Side-chain replacements in a minibinder against a Streptomyces STAS domain-containing protein

The starting design was a 90-residue minibinder that lay against a STAS domain-containing protein from Streptomyces, mainly through its second and third helices. All structures and outcomes described here were predicted by computation, and none was measured.

Target sequence: MHGEQETFQLTKPVDGALVLTVVGEVDVDDGEAAQEMANRVCRGDQRLSVVDLSRTTFMSSDFLNVLLRLYHHHRNHERRLVFVLPGGAALTPLQVTGLDAVLTTAPDLESALAF

Starting binder sequence: SDELSEEELKEIYEKIIEEIKEAAKEIYERVPKKRGISYEEYEKQLVEFHYKQLERVRKQASGKAEDLKKALEKYLKEAIILYLLIALLQ

Computed backbone of the complex, before any changes:
């Protein structure tokens, strides 16, 4: 009944870093949860935020707006934001919008946390 | 009737896609150049991406024409906002 992983997971695996992990499909119905997760990341005082999309399989265009909000907030506050990108078809939305060339990326979570 | 015909839905999709292409015009100058692909190939990818999104919106909406139209209009507004924000990136 509740065997599904949560789409959004927020963790602090090391001091000073906040990780937003996104699992599976982020659909239009996930919009409120996605905004709340972004609110929590933006309100935090961590030196490093990581958005781990390595397990993401689909992203609505609405979710891309959430990622842009995170990007602008961190740029405006000179706080580090690092993405672990998805593979396969889930990468297409980032390529079509050009965000894959704008975002700071790392090949995995361990590398992202070293920023 | 209470449902959109296939012809009506096709026309709505085409109009939405044209509006999205207009909103995305500034990234047409940046993205294909950085990716090393033609504008034609890029436009095909952009159009295919948004058609897939529209299909998900349709499948999640109720069968009533008015509800589907509202969902499609909301999608269009959010897509326009997306491309406006992307255009502001440096």
């Amino acid at each position: 009944m509740h065997g599904e992983q949560e789409t959004f997971q927020l963790t602090k695996p090391v001091d000073g870093a906040l990780v937003l992990t996104v699992v599976g499909e982020v659909d239009v119905d996930d919009g409120e949860a996605a905004q709340e997760m972004a609110n929590r990341v933006c309100r935090g005082d961590q030196r490093l935020s990581v958005v781990d999309l390595s397990r993401t399989t689909f992203m609505s265009s609405d979710f891309l707006n959430v990622l842009l909000r995170l990007y602008h907030h961190h740029r405006n506050h000179e706080r580090r934001l690092v993405f672990v990108l998805p593979g396969g078809a889930a990468l297409t939305p980032l390529q079509v919008t050009g965000l894959d060339a704008v975002l700071t990326t790392a090949p995995d979570l361990e590398s992202a946390l070293a920023f | 009737s209470d449902e959109l015909s296939e012809e009506e839905l096709k026309e709505i999709y085409e109009k939405i896609i044209e509006e999205i292409k207009e909103a995305a015009k500034e990234i047409y100058e940046r993205v294909p150049k950085k990716r090393g692909i033609s504008y034609e190939e890029y436009e095909k990818q952009l159009v295919e991406f948004h058609y897939k999104q529209l299909e998900r919106v349709r499948k999640q909406a109720s069968g009533k024409a008015e509800d589907l139209k509202k969902a499609l209009e909301k999608y269009l507004k959010e897509a326009i906002i997306l491309y406006l924000l992307i255009a502001l990136l440096q």

The binder's first helix rested on target Thr97 and Gly98. Its second covered target Pro93 and Val96, the stretch from Phe58 to Ser61, and the acidic Glu25 and Asp27. Its third followed the target helix bearing Leu64, Asn65, Leu68 and Tyr71. Each trial modified the working design, meaning the best one so far.

Trial 1 combined Q45G and L89Y. Binder Gln45 had grazed target Val96, and Leu89 had rested against target Leu68, Tyr71 and Val102. The variant ranked far lower. The tyrosine hydrogen-bonded to target His72 but left Leu68 and Val102. Lost hydrophobic packing, or a helix loosened by glycine, could have been responsible.

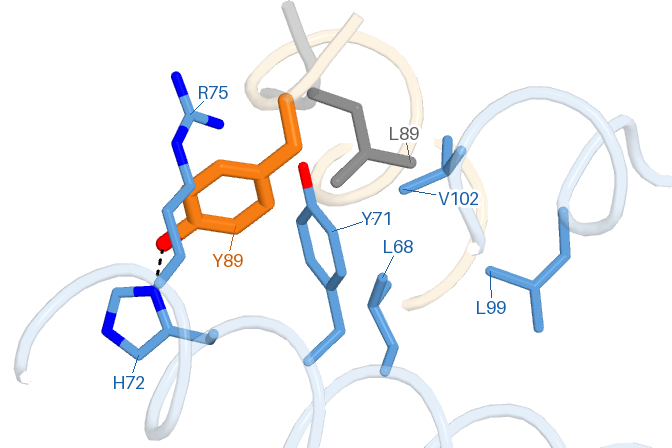
L89Y near target Leu68, Tyr71, His72 and Val102, with the old side chain gray, the new one orange and target residues blue. Only one of the repeated predictions is pictured each time, with dashes for its possible hydrogen bonds; only those that persist from model to model count as bonds in the text.

Trial 2 paired I27V with E78D. Binder Ile27 had touched target Thr97, while Glu78 lay near the like-charged target Asp62 and made a backbone hydrogen bond to Asn65. Computed binding went down. Aspartate behaved much as glutamate had, but the shorter valine only skimmed Thr97, suggesting poorer packing.

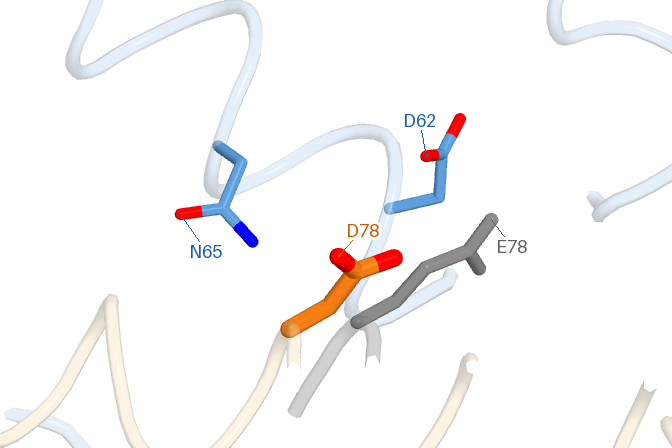
E78D beside target Asp62 and Asn65.

Trial 3 introduced Q53R, where the glutamine had contacted target Ser60 and hydrogen-bonded to the backbone of Met59 and Ser61. The variant underperformed in silico. Arginine reached target Phe58 and kept the Met59 bond but lost that to Ser61, so the compact amide probably suited this backbone better.

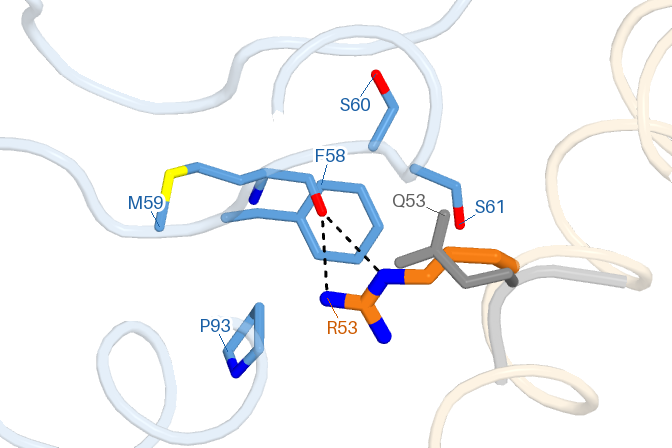
Q53R with target Phe58, Met59, Ser60 and Ser61.

Trial 4 made E78D alone, shortening the acid near target Asp62 and Asn65. The ranking was essentially unchanged, and the starting design was retained. The backbone bond to Asn65 persisted, while the close approach to Asp62 disappeared. This pointed to I27V as the likelier liability in trial 2.

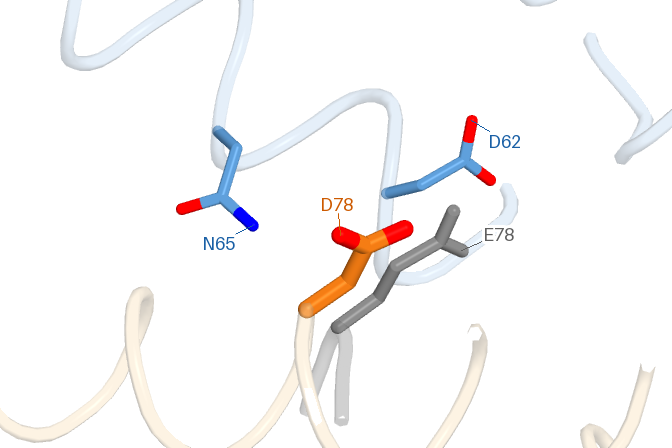
E78D alongside target Asp62 and Asn65.

Trial 5 joined I86V and Q90N. Binder Ile86 had pressed against target Leu68 and Thr97, and Gln90 had brushed target Arg75. Predicted affinity was higher, and both replacements entered the working design. The valine settled on target Gly98 and Leu99, with the asparagine lightly touching nearby, perhaps seating the helix end better. Neither could be credited alone. Binder Arg35 also gained a salt bridge to target Asp100, although it had done so in lower-ranking variants too.

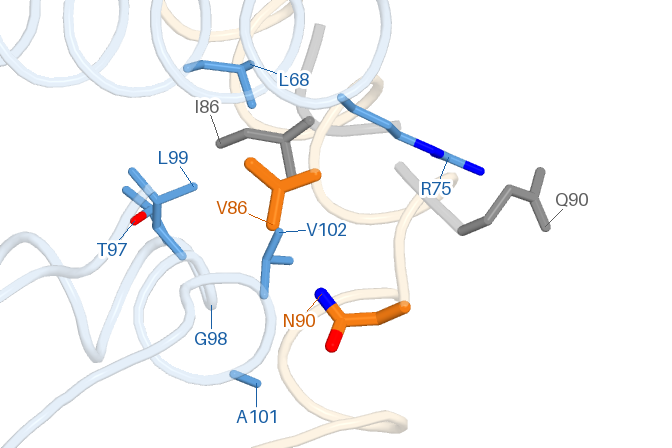
I86V and Q90N among target Leu68, Arg75, Thr97, Gly98 and Leu99.

Trial 6 tested Q53E and L89K. Binder Gln53 had bonded to the target backbone at Met59 and Ser61, and Leu89 had lain against target Tyr71, His72 and Val102. Computed binding fell sharply. Glutamate, whose charged side chain cannot donate a hydrogen bond, lost the Met59 link. Lysine left Val102 and approached the positive target Arg75. Either change may have been costly.

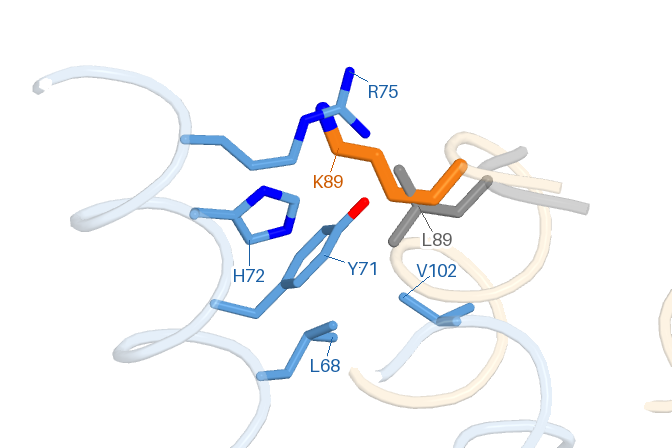
L89K near target Tyr71, His72, Arg75 and Val102.

Trial 7 made Q60A. This glutamine, originally hydrogen-bonded to target Asp27, by now rested on target Val28. The variant ranked higher and became the working design. Alanine kept the Val28 contact, so the contacts did not explain the gain; its strong helical preference may have contributed.

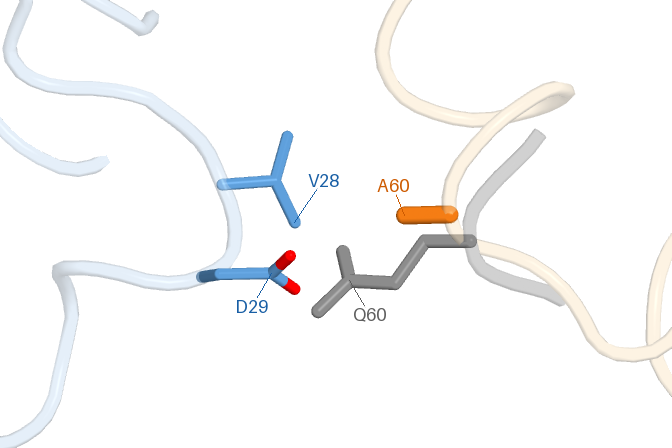
Q60A beside target Val28 and Asp29.

Trial 8 combined Y42L and R56V. Binder Tyr42 had touched target Val96 and hydrogen-bonded to its backbone, while Arg56 had lain on target Phe58 and formed salt bridges with Glu25 and Asp27. Predicted affinity was much lower. Leucine still met Val96, but valine scarcely reached Phe58. The hydrogen bond and salt bridges vanished, a plausible joint cause.

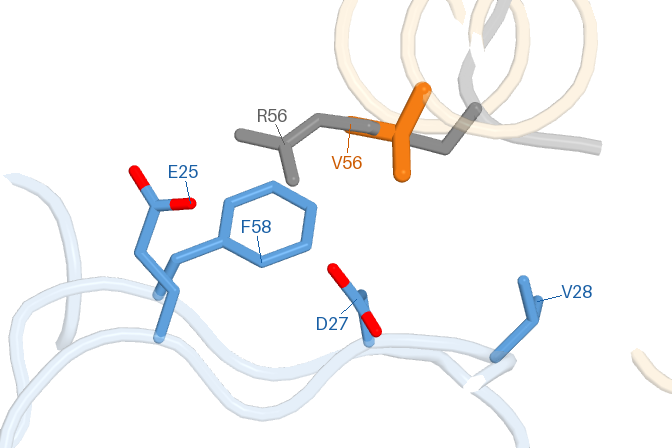
R56V with target Glu25, Asp27 and Phe58.

Trial 9 paired F49A with L82V. Binder Phe49 had covered target Pro93 and Val96, and Leu82 had touched target Leu64. The variant ranked about level and was not adopted. Alanine gave up the ring's contacts, whereas valine added target Leu68 and Thr97, so losses and gains may have cancelled.

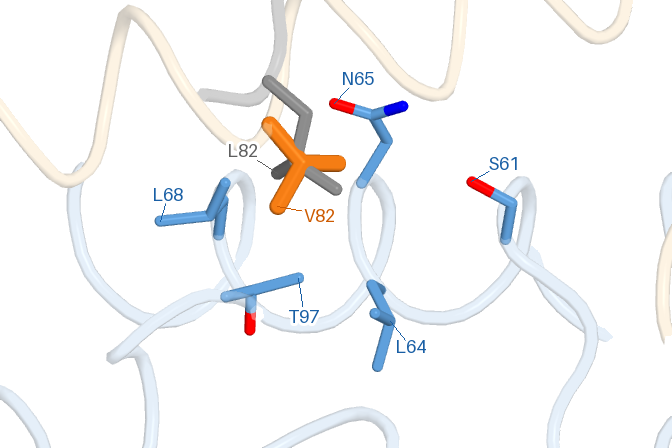
L82V among target Leu64, Leu68 and Thr97.

Trial 10 introduced R35P at the arginine paired with target Asp100. Computed binding dropped steeply. Proline made no stable target contact, and binder Val31 came away from target Ala101. The missing salt bridge and proline's tendency to disrupt helices were both plausible causes.

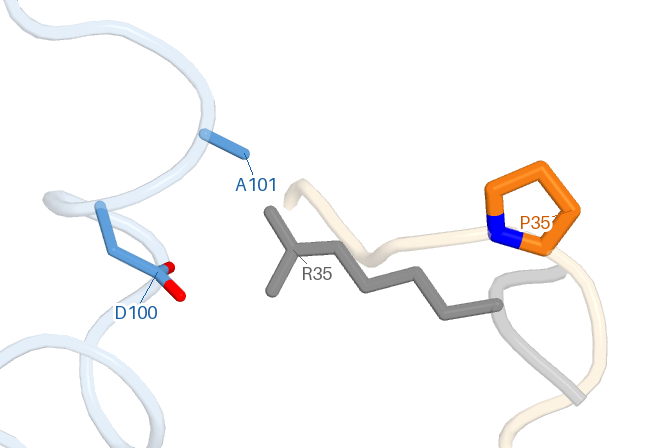
R35P beside target Asp100 and Ala101.

Trial 11 tested V57I and V86L. Binder Val57 had grazed target Val28, and Val86 had sat on target Gly98 and Leu99. The variant ranked lower. Isoleucine remained peripheral, while leucine exchanged Gly98 for target Leu68 and Thr97. This resembled the original binder Ile86, hinting that a smaller residue fitted better.

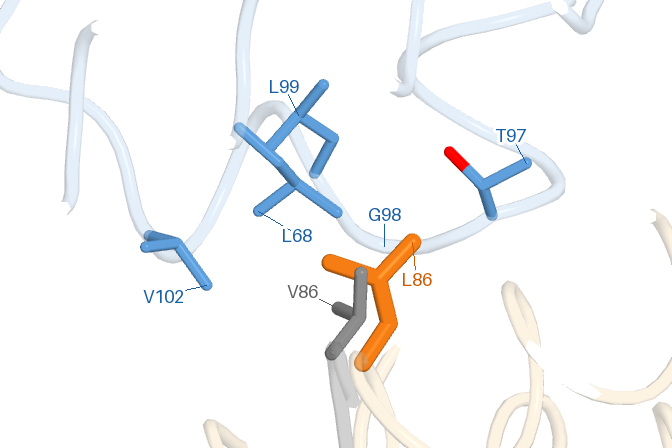
V86L with target Leu68, Thr97, Gly98 and Leu99.

Trial 12 joined F49L and V86Y. The phenylalanine had contacted target Pro93 and Val96, and the valine target Gly98 and Leu99. The pair underperformed in silico by a wide margin. Both positions kept those partners, and tyrosine added target Val102 and a hydrogen bond to the Gly98 backbone. However, binder Arg35 lost target Asp100 and binder Leu89 lost target Tyr71, suggesting that the bulky ring displaced its surroundings.

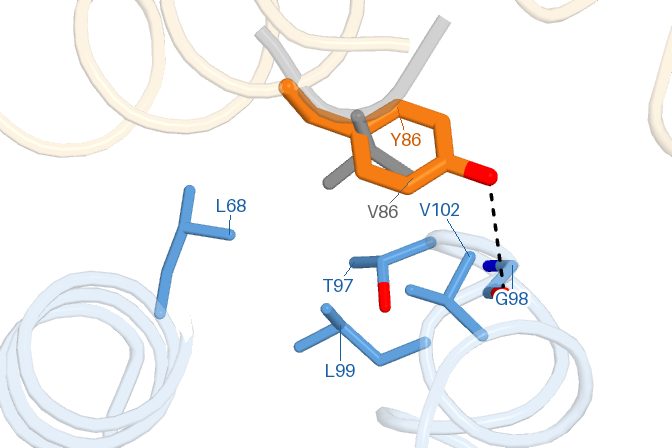
V86Y near target Gly98, Leu99 and Val102.

Trial 13 combined F49L with A79M. Binder Phe49 had lain over target Pro93 and Val96, while Ala79 had no persistent target contact. This variant outperformed the working design in silico and succeeded it. Leucine preserved the packing and methionine reached target Ser61, possibly extending the interface, though their contributions were not separated. The result made V86Y the likelier cause of the drop in trial 12.

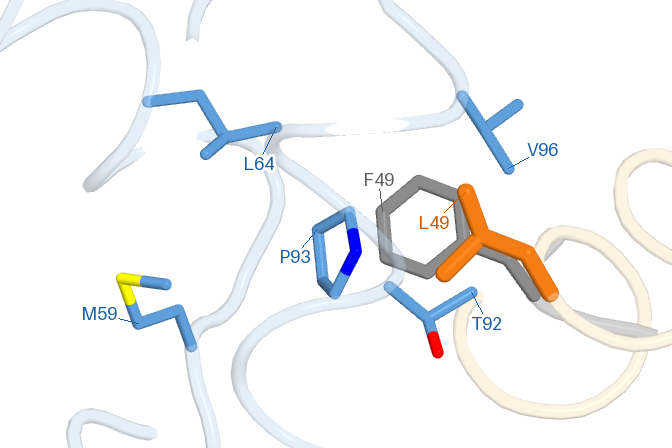
F49L beside target Pro93 and Val96.

Trial 14 made A60E and E78S. Binder Ala60 had touched target Val28, and Glu78 had remained near target Asp62. Predicted affinity was about the same, and neither replacement was kept. Serine removed the repulsion with Asp62 and hydrogen-bonded to target Asn65, but the new glutamate approached target Asp27 and Asp29, perhaps offsetting that relief.

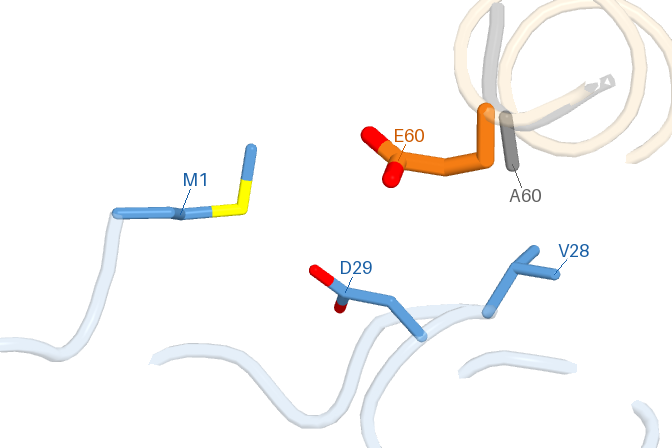
A60E with target Val28 and Asp29.

Trial 15 paired Q45F with L82K. Binder Gln45 had skimmed target Val96, and Leu82 had nestled against target Leu64, Asn65 and Thr97. The variant ranked far lower. Its placement on the target was too uncertain to assign contacts. Burying lysine's charge may have been unfavorable, but an effect of the phenylalanine could not be excluded.

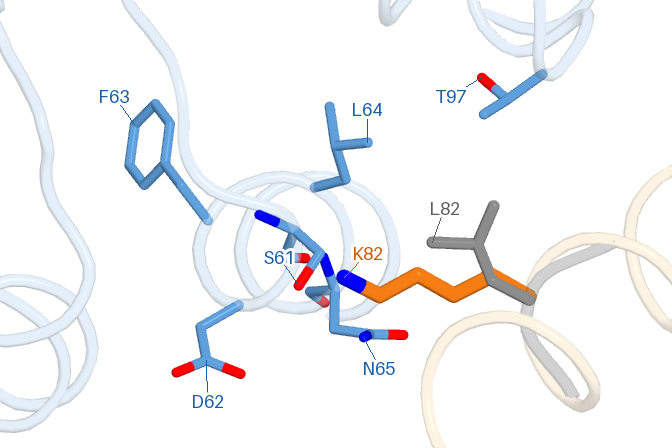
L82K laid onto the earlier design's pose, near target Leu64, Asn65 and Thr97.

Trial 16 tested V31L and R56F. Binder Val31 had contacted target Ala101, and Arg56 had engaged target Glu25, Asp27 and Phe58. Computed binding went down greatly. Leucine lost Ala101, and phenylalanine met Phe58 without replacing the salt bridges. As in trial 8, the missing charge was a likely but unisolated cause.

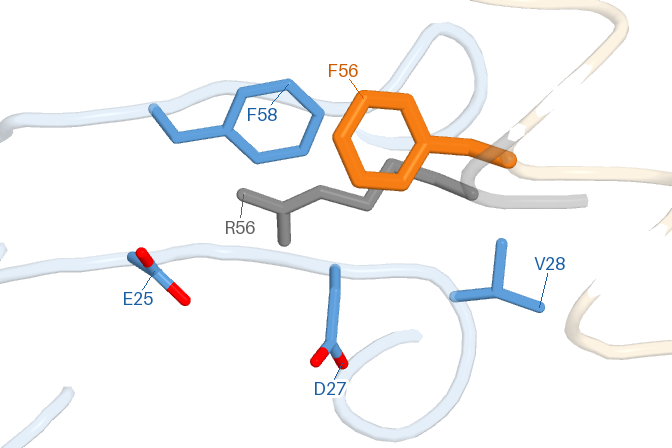
R56F near target Glu25, Asp27 and Phe58.

The best design, from trial 13, carried F49L, Q60A, A79M, I86V and Q90N. It ranked far higher than the start, and its interface was predicted with confidence.

Final binder sequence: SDELSEEELKEIYEKIIEEIKEAAKEIYERVPKKRGISYEEYEKQLVELHYKQLERVRKAASGKAEDLKKALEKYLKEMIILYLLVALLN

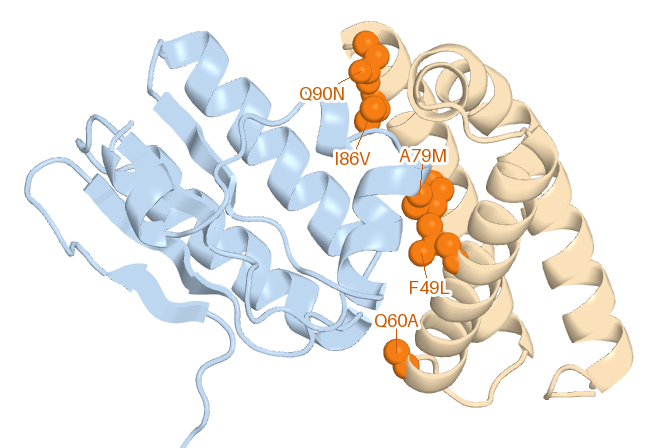
The final complex, with the target pale blue, the binder pale orange and side chains that differ from the start as orange spheres.

Overall, the predictions favored polar anchors around closely fitted hydrophobic packing. The apparent anchors were binder Arg35 at target Asp100, binder Arg56 at target Glu25 and Asp27, and binder Gln53 and Tyr42 on the target backbone. Favored nonpolar binder residues were Ile27 against target Thr97, Leu49 over target Pro93 and Val96 (adopted together with binder Met79), and Leu82 and Leu89 along the target helix from Leu64 to His72. Small side chains suited binder position 60, facing target Val28, and position 86, facing target Gly98 and Leu99. With the caveat that many replacements were tested in pairs, the predictions argued against removing the anchoring arginines, placing charge at binder positions 53, 82 or 89, or putting large rings at 86 or 89.